Scientist: What is the target, and where is its site?

Colleague: It is an HPt domain-containing protein. The site is mostly helical, with some loops, and mixes hydrophobic and polar side chains.

Scientist: Here are the sequences.

Target: MFSSGSSEVNEDSDPSHPGSVDDSTGLPVVPLAEHPILDLAEFQLLEDQVDNPLIARTFAGDFAKLWVKRYEILATAVERGDVAAALNAVLSLRTSSIMVGGVRLAVLAAQLEERIRKSELREARPLLKEVAECGHLTVQELKDSYVLRND

Starting binder: ESLLKILLSFRRGRFPAHKILELKKQKKIDKESFENLKVLAKDLFGSNSVKIKSKDGGKITIEIDEENKTVKVKVEDGNISESFELKLSKQ

Structure prediction before any mutation:
Amino acid sequence: MFSSGSSEVNEDSDPSHPGSVDDSTGLPVVPLAEHPILDLAEFQLLEDQVDNPLIARTFAGDFAKLWVKRYEILATAVERGDVAAALNAVLSLRTSSIMVGGVRLAVLAAQLEERIRKSELREARPLLKEVAECGHLTVQELKDSYVLRND
Amino acid sequence: ESLLKILLSFRRGRFPAHKILELKKQKKIDKESFENLKVLAKDLFGSNSVKIKSKDGGKITIEIDEENKTVKVKVEDGNISESFELKLSKQ
């Protein structure tokens, strides 16, 4: 699995450790595309963890309704070079994505968060495009699933 | 060691007792965890409080006091019950 000697400490430059869980998301360490856009089992976990499942569905509805506005806040902070505002916005995105079951978006948010913490805002800008696209898909899948579907 | 990471582990049925006791001894919460928990409390619960049940039936309650910059944590998991307060650390 790991190369000799160096694999004992799980270097940051090679996080491809089978069975690993990412501390920032609580999700498996696998290639991005292996994470689904929406993991309904993750949303069902949230439904089971709150006193009333309607709380979880209201949260998901608000997530979908406010996505564009919340993305614009994040994007504006990154474009302005406002590291503190960008960090606050991306941490909220990562957390809400995990809770709603948007697991691919959560992983992207964690990658963007790493760049923002290091003040690597040039490297953060391409990730913003991926976040925008994935967030749109997440909202779309929420609306198409039992979570937000109008039946 | 952050409270947010502890919450993420706790909800999945992983009770990180040693990390909770370490946090209790430190009595401090970092600014990022404080702000993120505040947002989560508002977005999910419409309040200053996060209340989550784990898969195993344990409970964690996190009460955010914005005015005093403190967080009260209560964790119940089987035979274990911990309750303590954290203050926002100055950076």

How are mutations judged?

Colleague: Structures and outcomes alike are computed predictions, not measurements. Each trial mutates the binder and is compared with the baseline, the best design so far.

Scientist: What does L4H/K53Q do?

Colleague: Predicted binding is much weaker. Position 4, in the first helix, only grazes the target either way. Strand residue 53 keeps its backbone pairing with target Q49 but loses another hydrogen bond to it. Binder E32 also leaves target L87 and nears the like-charged E113. Either mutation could be responsible.

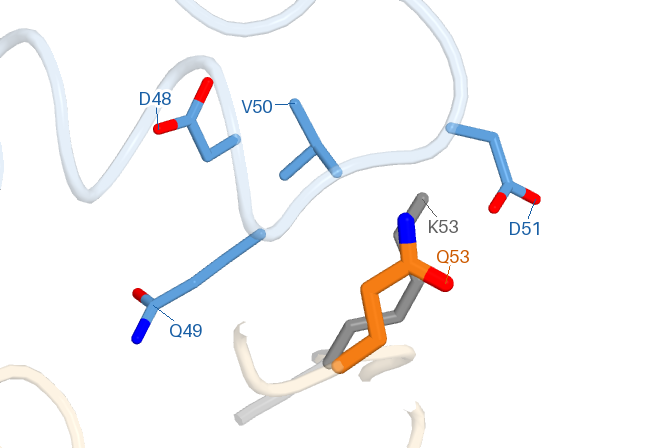
K53Q near target Q49 and D51, with the old side chain gray, the new one orange and target residues blue. Only one of the repeated predictions is pictured each time, with dashes for its possible hydrogen bonds; the discussion ignores those that don't recur across predictions.

Scientist: And V39I/S54Q?

Colleague: The pair is predicted to be tolerated, with no gain. Isoleucine brushes target S92 from the third helix as valine does, and Q54 loses a faint contact with target Q49. Binder K53 gains a salt bridge to target D51, without evident benefit.

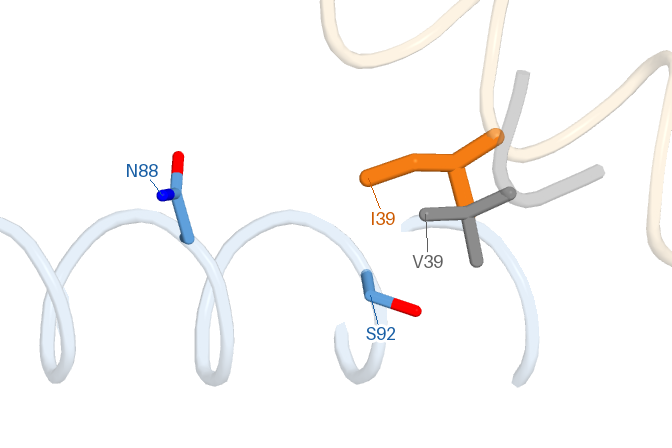
V39I beside target N88 and S92.

Scientist: What about E32W/V39S, both in the third helix?

Colleague: This is expected to be a far weaker binder. E32 lies against target L87 and L91 and forms a salt bridge with R117, which tryptophan cannot do. That may matter, but the variant has no reliable placement, so its contacts are unknown.

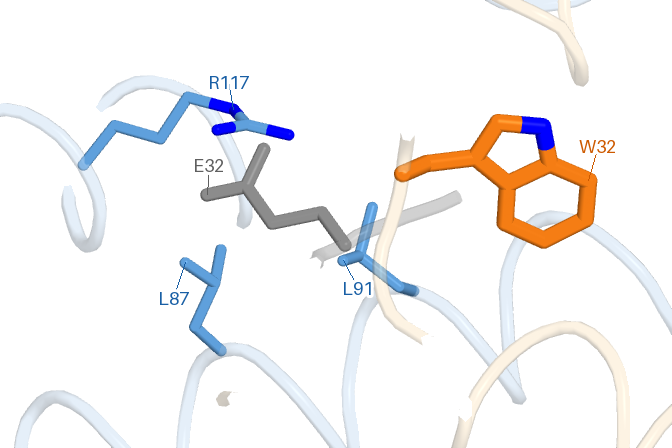
E32W laid onto the earlier design's pose, with target L87, L91 and R117.

Scientist: How does L7F/E32D fare?

Colleague: It is predicted to bind better and becomes the baseline. In the first helix, L7 makes no steady contact, whereas F7 reaches target M99. The shorter D32 gives up target L87 but keeps L91 and the R117 salt bridge. Binder N36 also settles against target T95, while L40 leaves M99. The new hydrophobic contact plausibly helps, though neither mutation is tested alone.

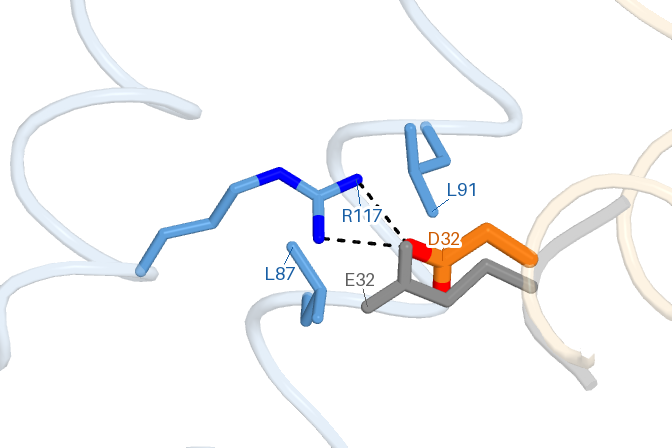
E32D with target L87, L91 and R117.

Scientist: What happens with L4E/R11G?

Colleague: It is predicted to weaken binding sharply. L4 only skims target R94 and T95, but R11, in the same helix, hydrogen-bonds to target Q49 and rests on M99. Glycine removes that side chain and tends to destabilize helices, a likely cost, although no trustworthy complex emerges to show it.

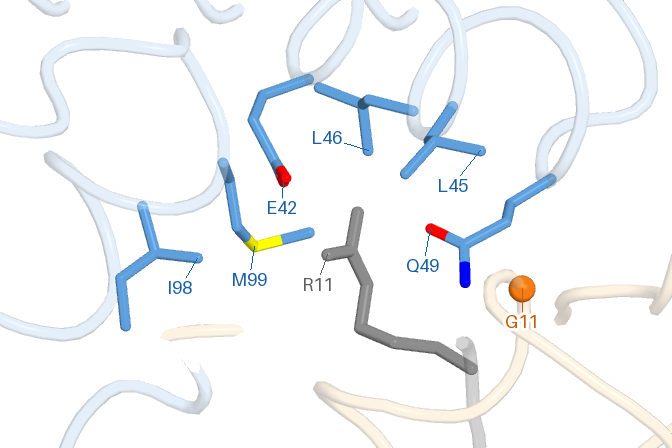
R11G with target residues including Q49, I98 and M99.

Scientist: And L8D/N36R?

Colleague: That is predicted to be very damaging. L8 covers target I98, while aspartate, poorly suited to a hydrophobic partner, makes no steady contact. R36 still touches target L91 but trades asparagine's hydrogen bonds with T95 and the L91 backbone for one with N88. Binder F7 also loses target M99 as L40 regains it.

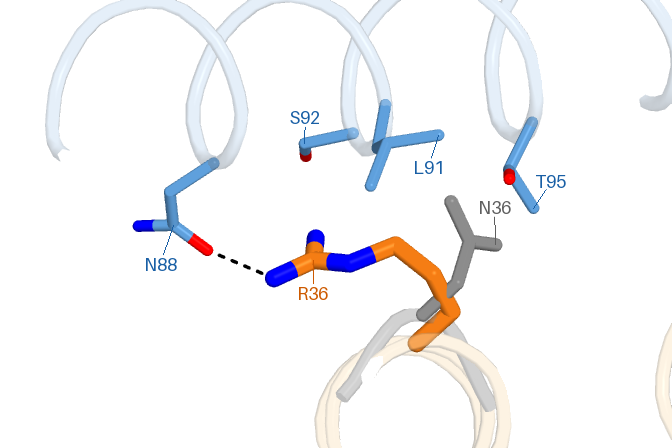
N36R among target N88, L91, S92 and T95.

Scientist: What does P16Q/K19T change?

Colleague: Predicted binding is about the same. These positions, in a loop and the second helix, make no steady target contact before or after. Binder N36 loses its hydrogen bond to the target L91 backbone and its packing against T95, apparently at little cost.

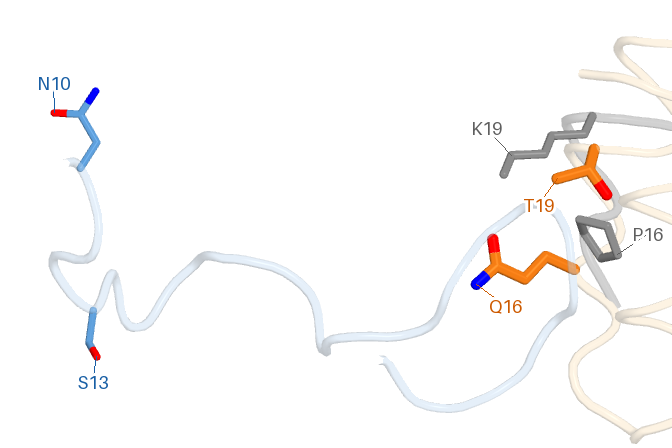
P16Q and K19T with target N10 and S13.

Scientist: How about K5R/I52M?

Colleague: It is expected to bind about as well. K5 leans on target loop residue D23, while arginine only brushes D23 and S24. On the strand, methionine lies against target Q49 just as isoleucine does. Both mutations preserve the general chemistry.

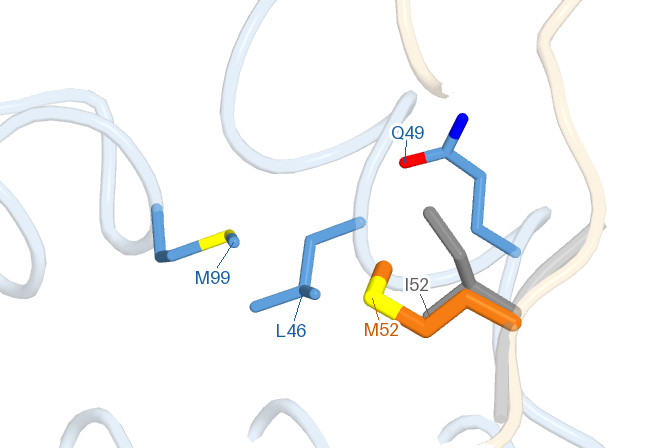
I52M with target L46, Q49 and M99.

Scientist: And E35H/V39F?

Colleague: These too are predicted to be tolerated. H35 comes just within reach of target N88, and the larger F39 meets R70 and S92. Binder F45 loses target I55, however, and N36 its packing against T95, so gains and losses may cancel.

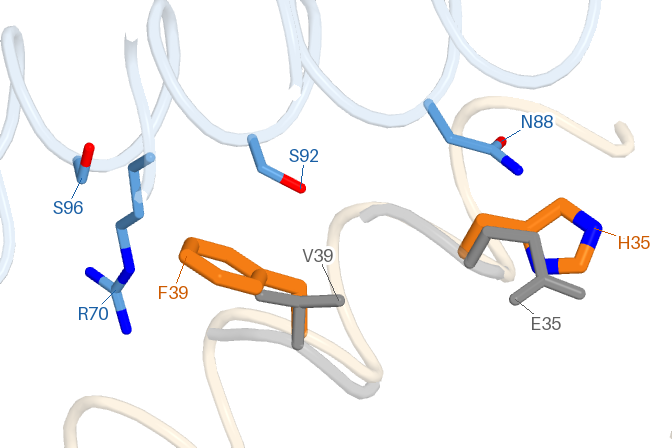
E35H and V39F with target R70, N88, S92 and S96.

Scientist: What comes of L8K/R11L?

Colleague: The variant is predicted to bind far worse. Lysine puts a charge where leucine meets target I98, and L11 cannot make arginine's side-chain hydrogen bonds to target Q49. Both look like mismatches, but that is inference, since the complex is too uncertain to read.

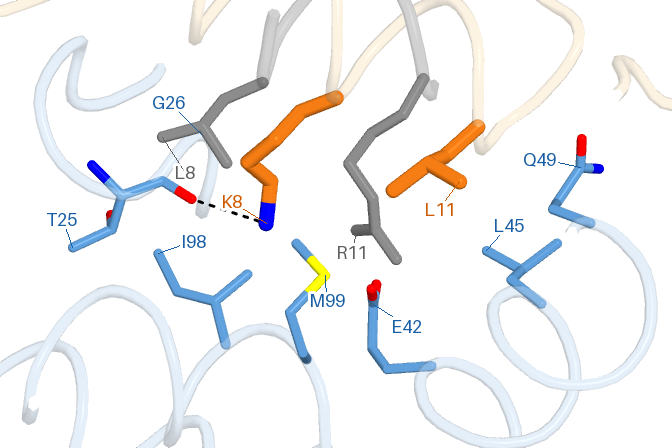
L8K and R11L with target residues including Q49, I98 and M99.

Scientist: What about L40I/K53Q?

Colleague: Predicted binding is much weaker. L40 touches target F59 and T95, but isoleucine, branching nearer the backbone, keeps only T95. Q53 retains just its backbone pairing with target Q49, and binder N36 and F45 lose contacts too. K53Q has now appeared twice with a large drop, which is suspicious, though never on its own.

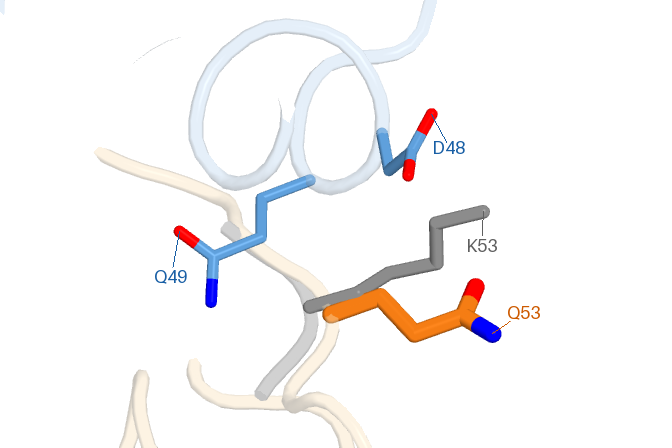
K53Q beside target D48 and Q49.

Scientist: And L4F/I52H?

Colleague: This is expected to be a much weaker binder, even though F4 gains packing against target T95 and H52 adds a hydrogen bond to Q49. Binder R11 loses a backbone hydrogen bond involving target Q49, and N36 comes away from target L91. The new contacts may displace more useful ones.

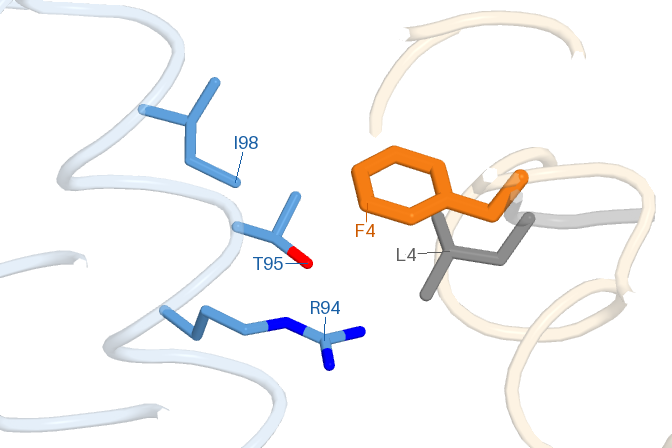
L4F with target R94, T95 and I98.

Scientist: How does D32N/K51Q turn out?

Colleague: It is predicted to weaken binding. Position 51 grazes target Q49 either way. N32 has nearly the shape of aspartate and still touches target L91, but without the charge it loses the R117 salt bridge. That is the likeliest cause, though binder N36 also loosens its hold.

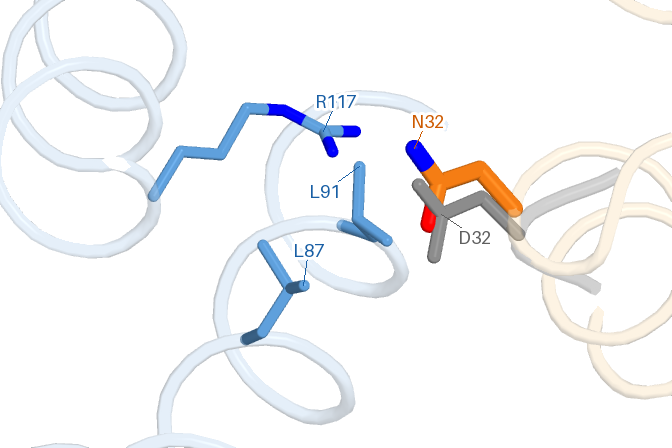
D32N with target L87, L91 and R117.

Scientist: What does L40E/L44I do?

Colleague: It is predicted to be severely damaging. In the baseline, L40 meets target F59 and T95, and L44 nestles among L46, I55 and F59. A charge and a differently branched side chain probably fit this hydrophobic patch poorly, though the variant cannot be placed with confidence.

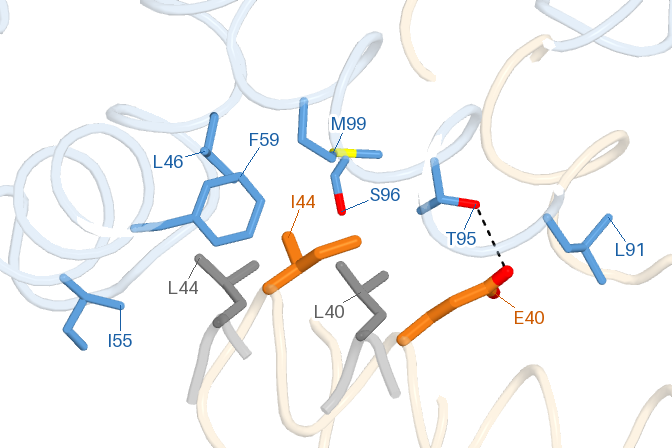
L40E and L44I with target residues including L46, I55, F59 and T95.

Scientist: And H18K/K53H?

Colleague: Predicted binding is essentially unchanged. Position 18 has no steady target contact either way. Unlike glutamine, H53 preserves all of lysine's hydrogen bonds and packing with target Q49, suggesting that this arrangement matters more than lysine itself.

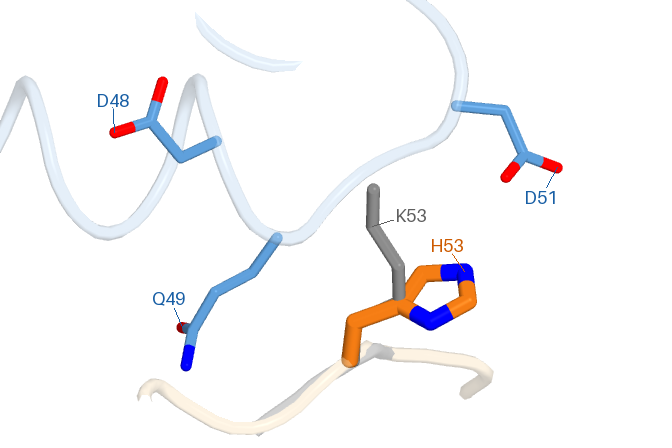
K53H with target D48, Q49 and D51.

Scientist: What about N36S/V39T?

Colleague: The pair is predicted to be advantageous and becomes the baseline. S36 still touches target L91 but gives up asparagine's hydrogen bonds and its T95 contact, while T39 brushes target S92 as valine does. These contacts don't explain the gain, and neither mutation can take sole credit.

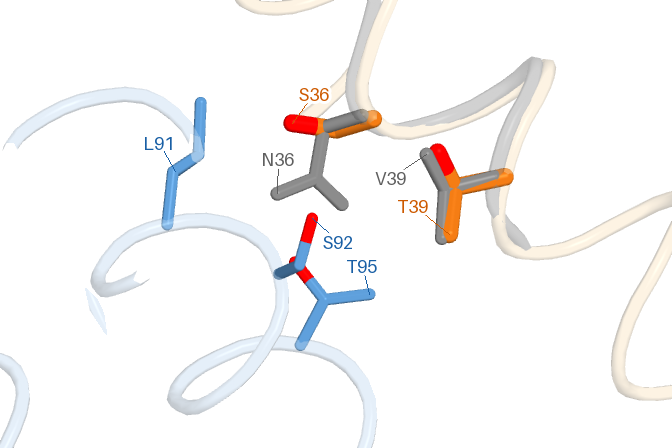
N36S and V39T with target L91, S92 and T95.

Scientist: Which design is best overall?

Colleague: That one, carrying L7F/E32D/N36S/V39T. It is predicted to bind far better than the start, with a confidently modelled interface.

Final binder: ESLLKIFLSFRRGRFPAHKILELKKQKKIDKDSFESLKTLAKDLFGSNSVKIKSKDGGKITIEIDEENKTVKVKVEDGNISESFELKLSKQ

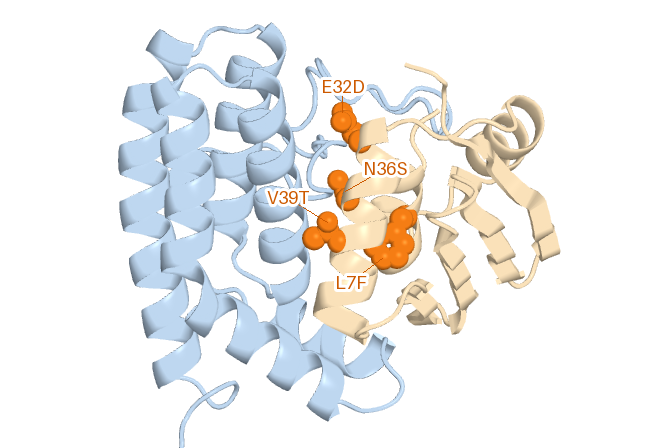
The final complex, with the target pale blue, the binder pale orange and side chains that differ from the start as orange spheres.

Scientist: So what does this target want from a binder?

Colleague: The predictions favor hydrophobic side chains on its hydrophobic surface: binder F7 on target M99, L8 on I98, and L40, L44 and F45 across the patch formed by L46, V50, I55 and F59. Target Q49 is held by binder R11 and the backbone of position 53, where lysine or histidine serves. Salt bridges join binder D32 to target R117, D43 to R70 and R12 to E42, though only the first is probed. Small polar residues at 36 and 39 do well together.

Because mutations come in pairs, individual blame is uncertain. Still, the predictions favor avoiding charges at binder positions 8 and 40, glutamine at 53, replacement of L4 or R11, and loss of the negative charge at 32.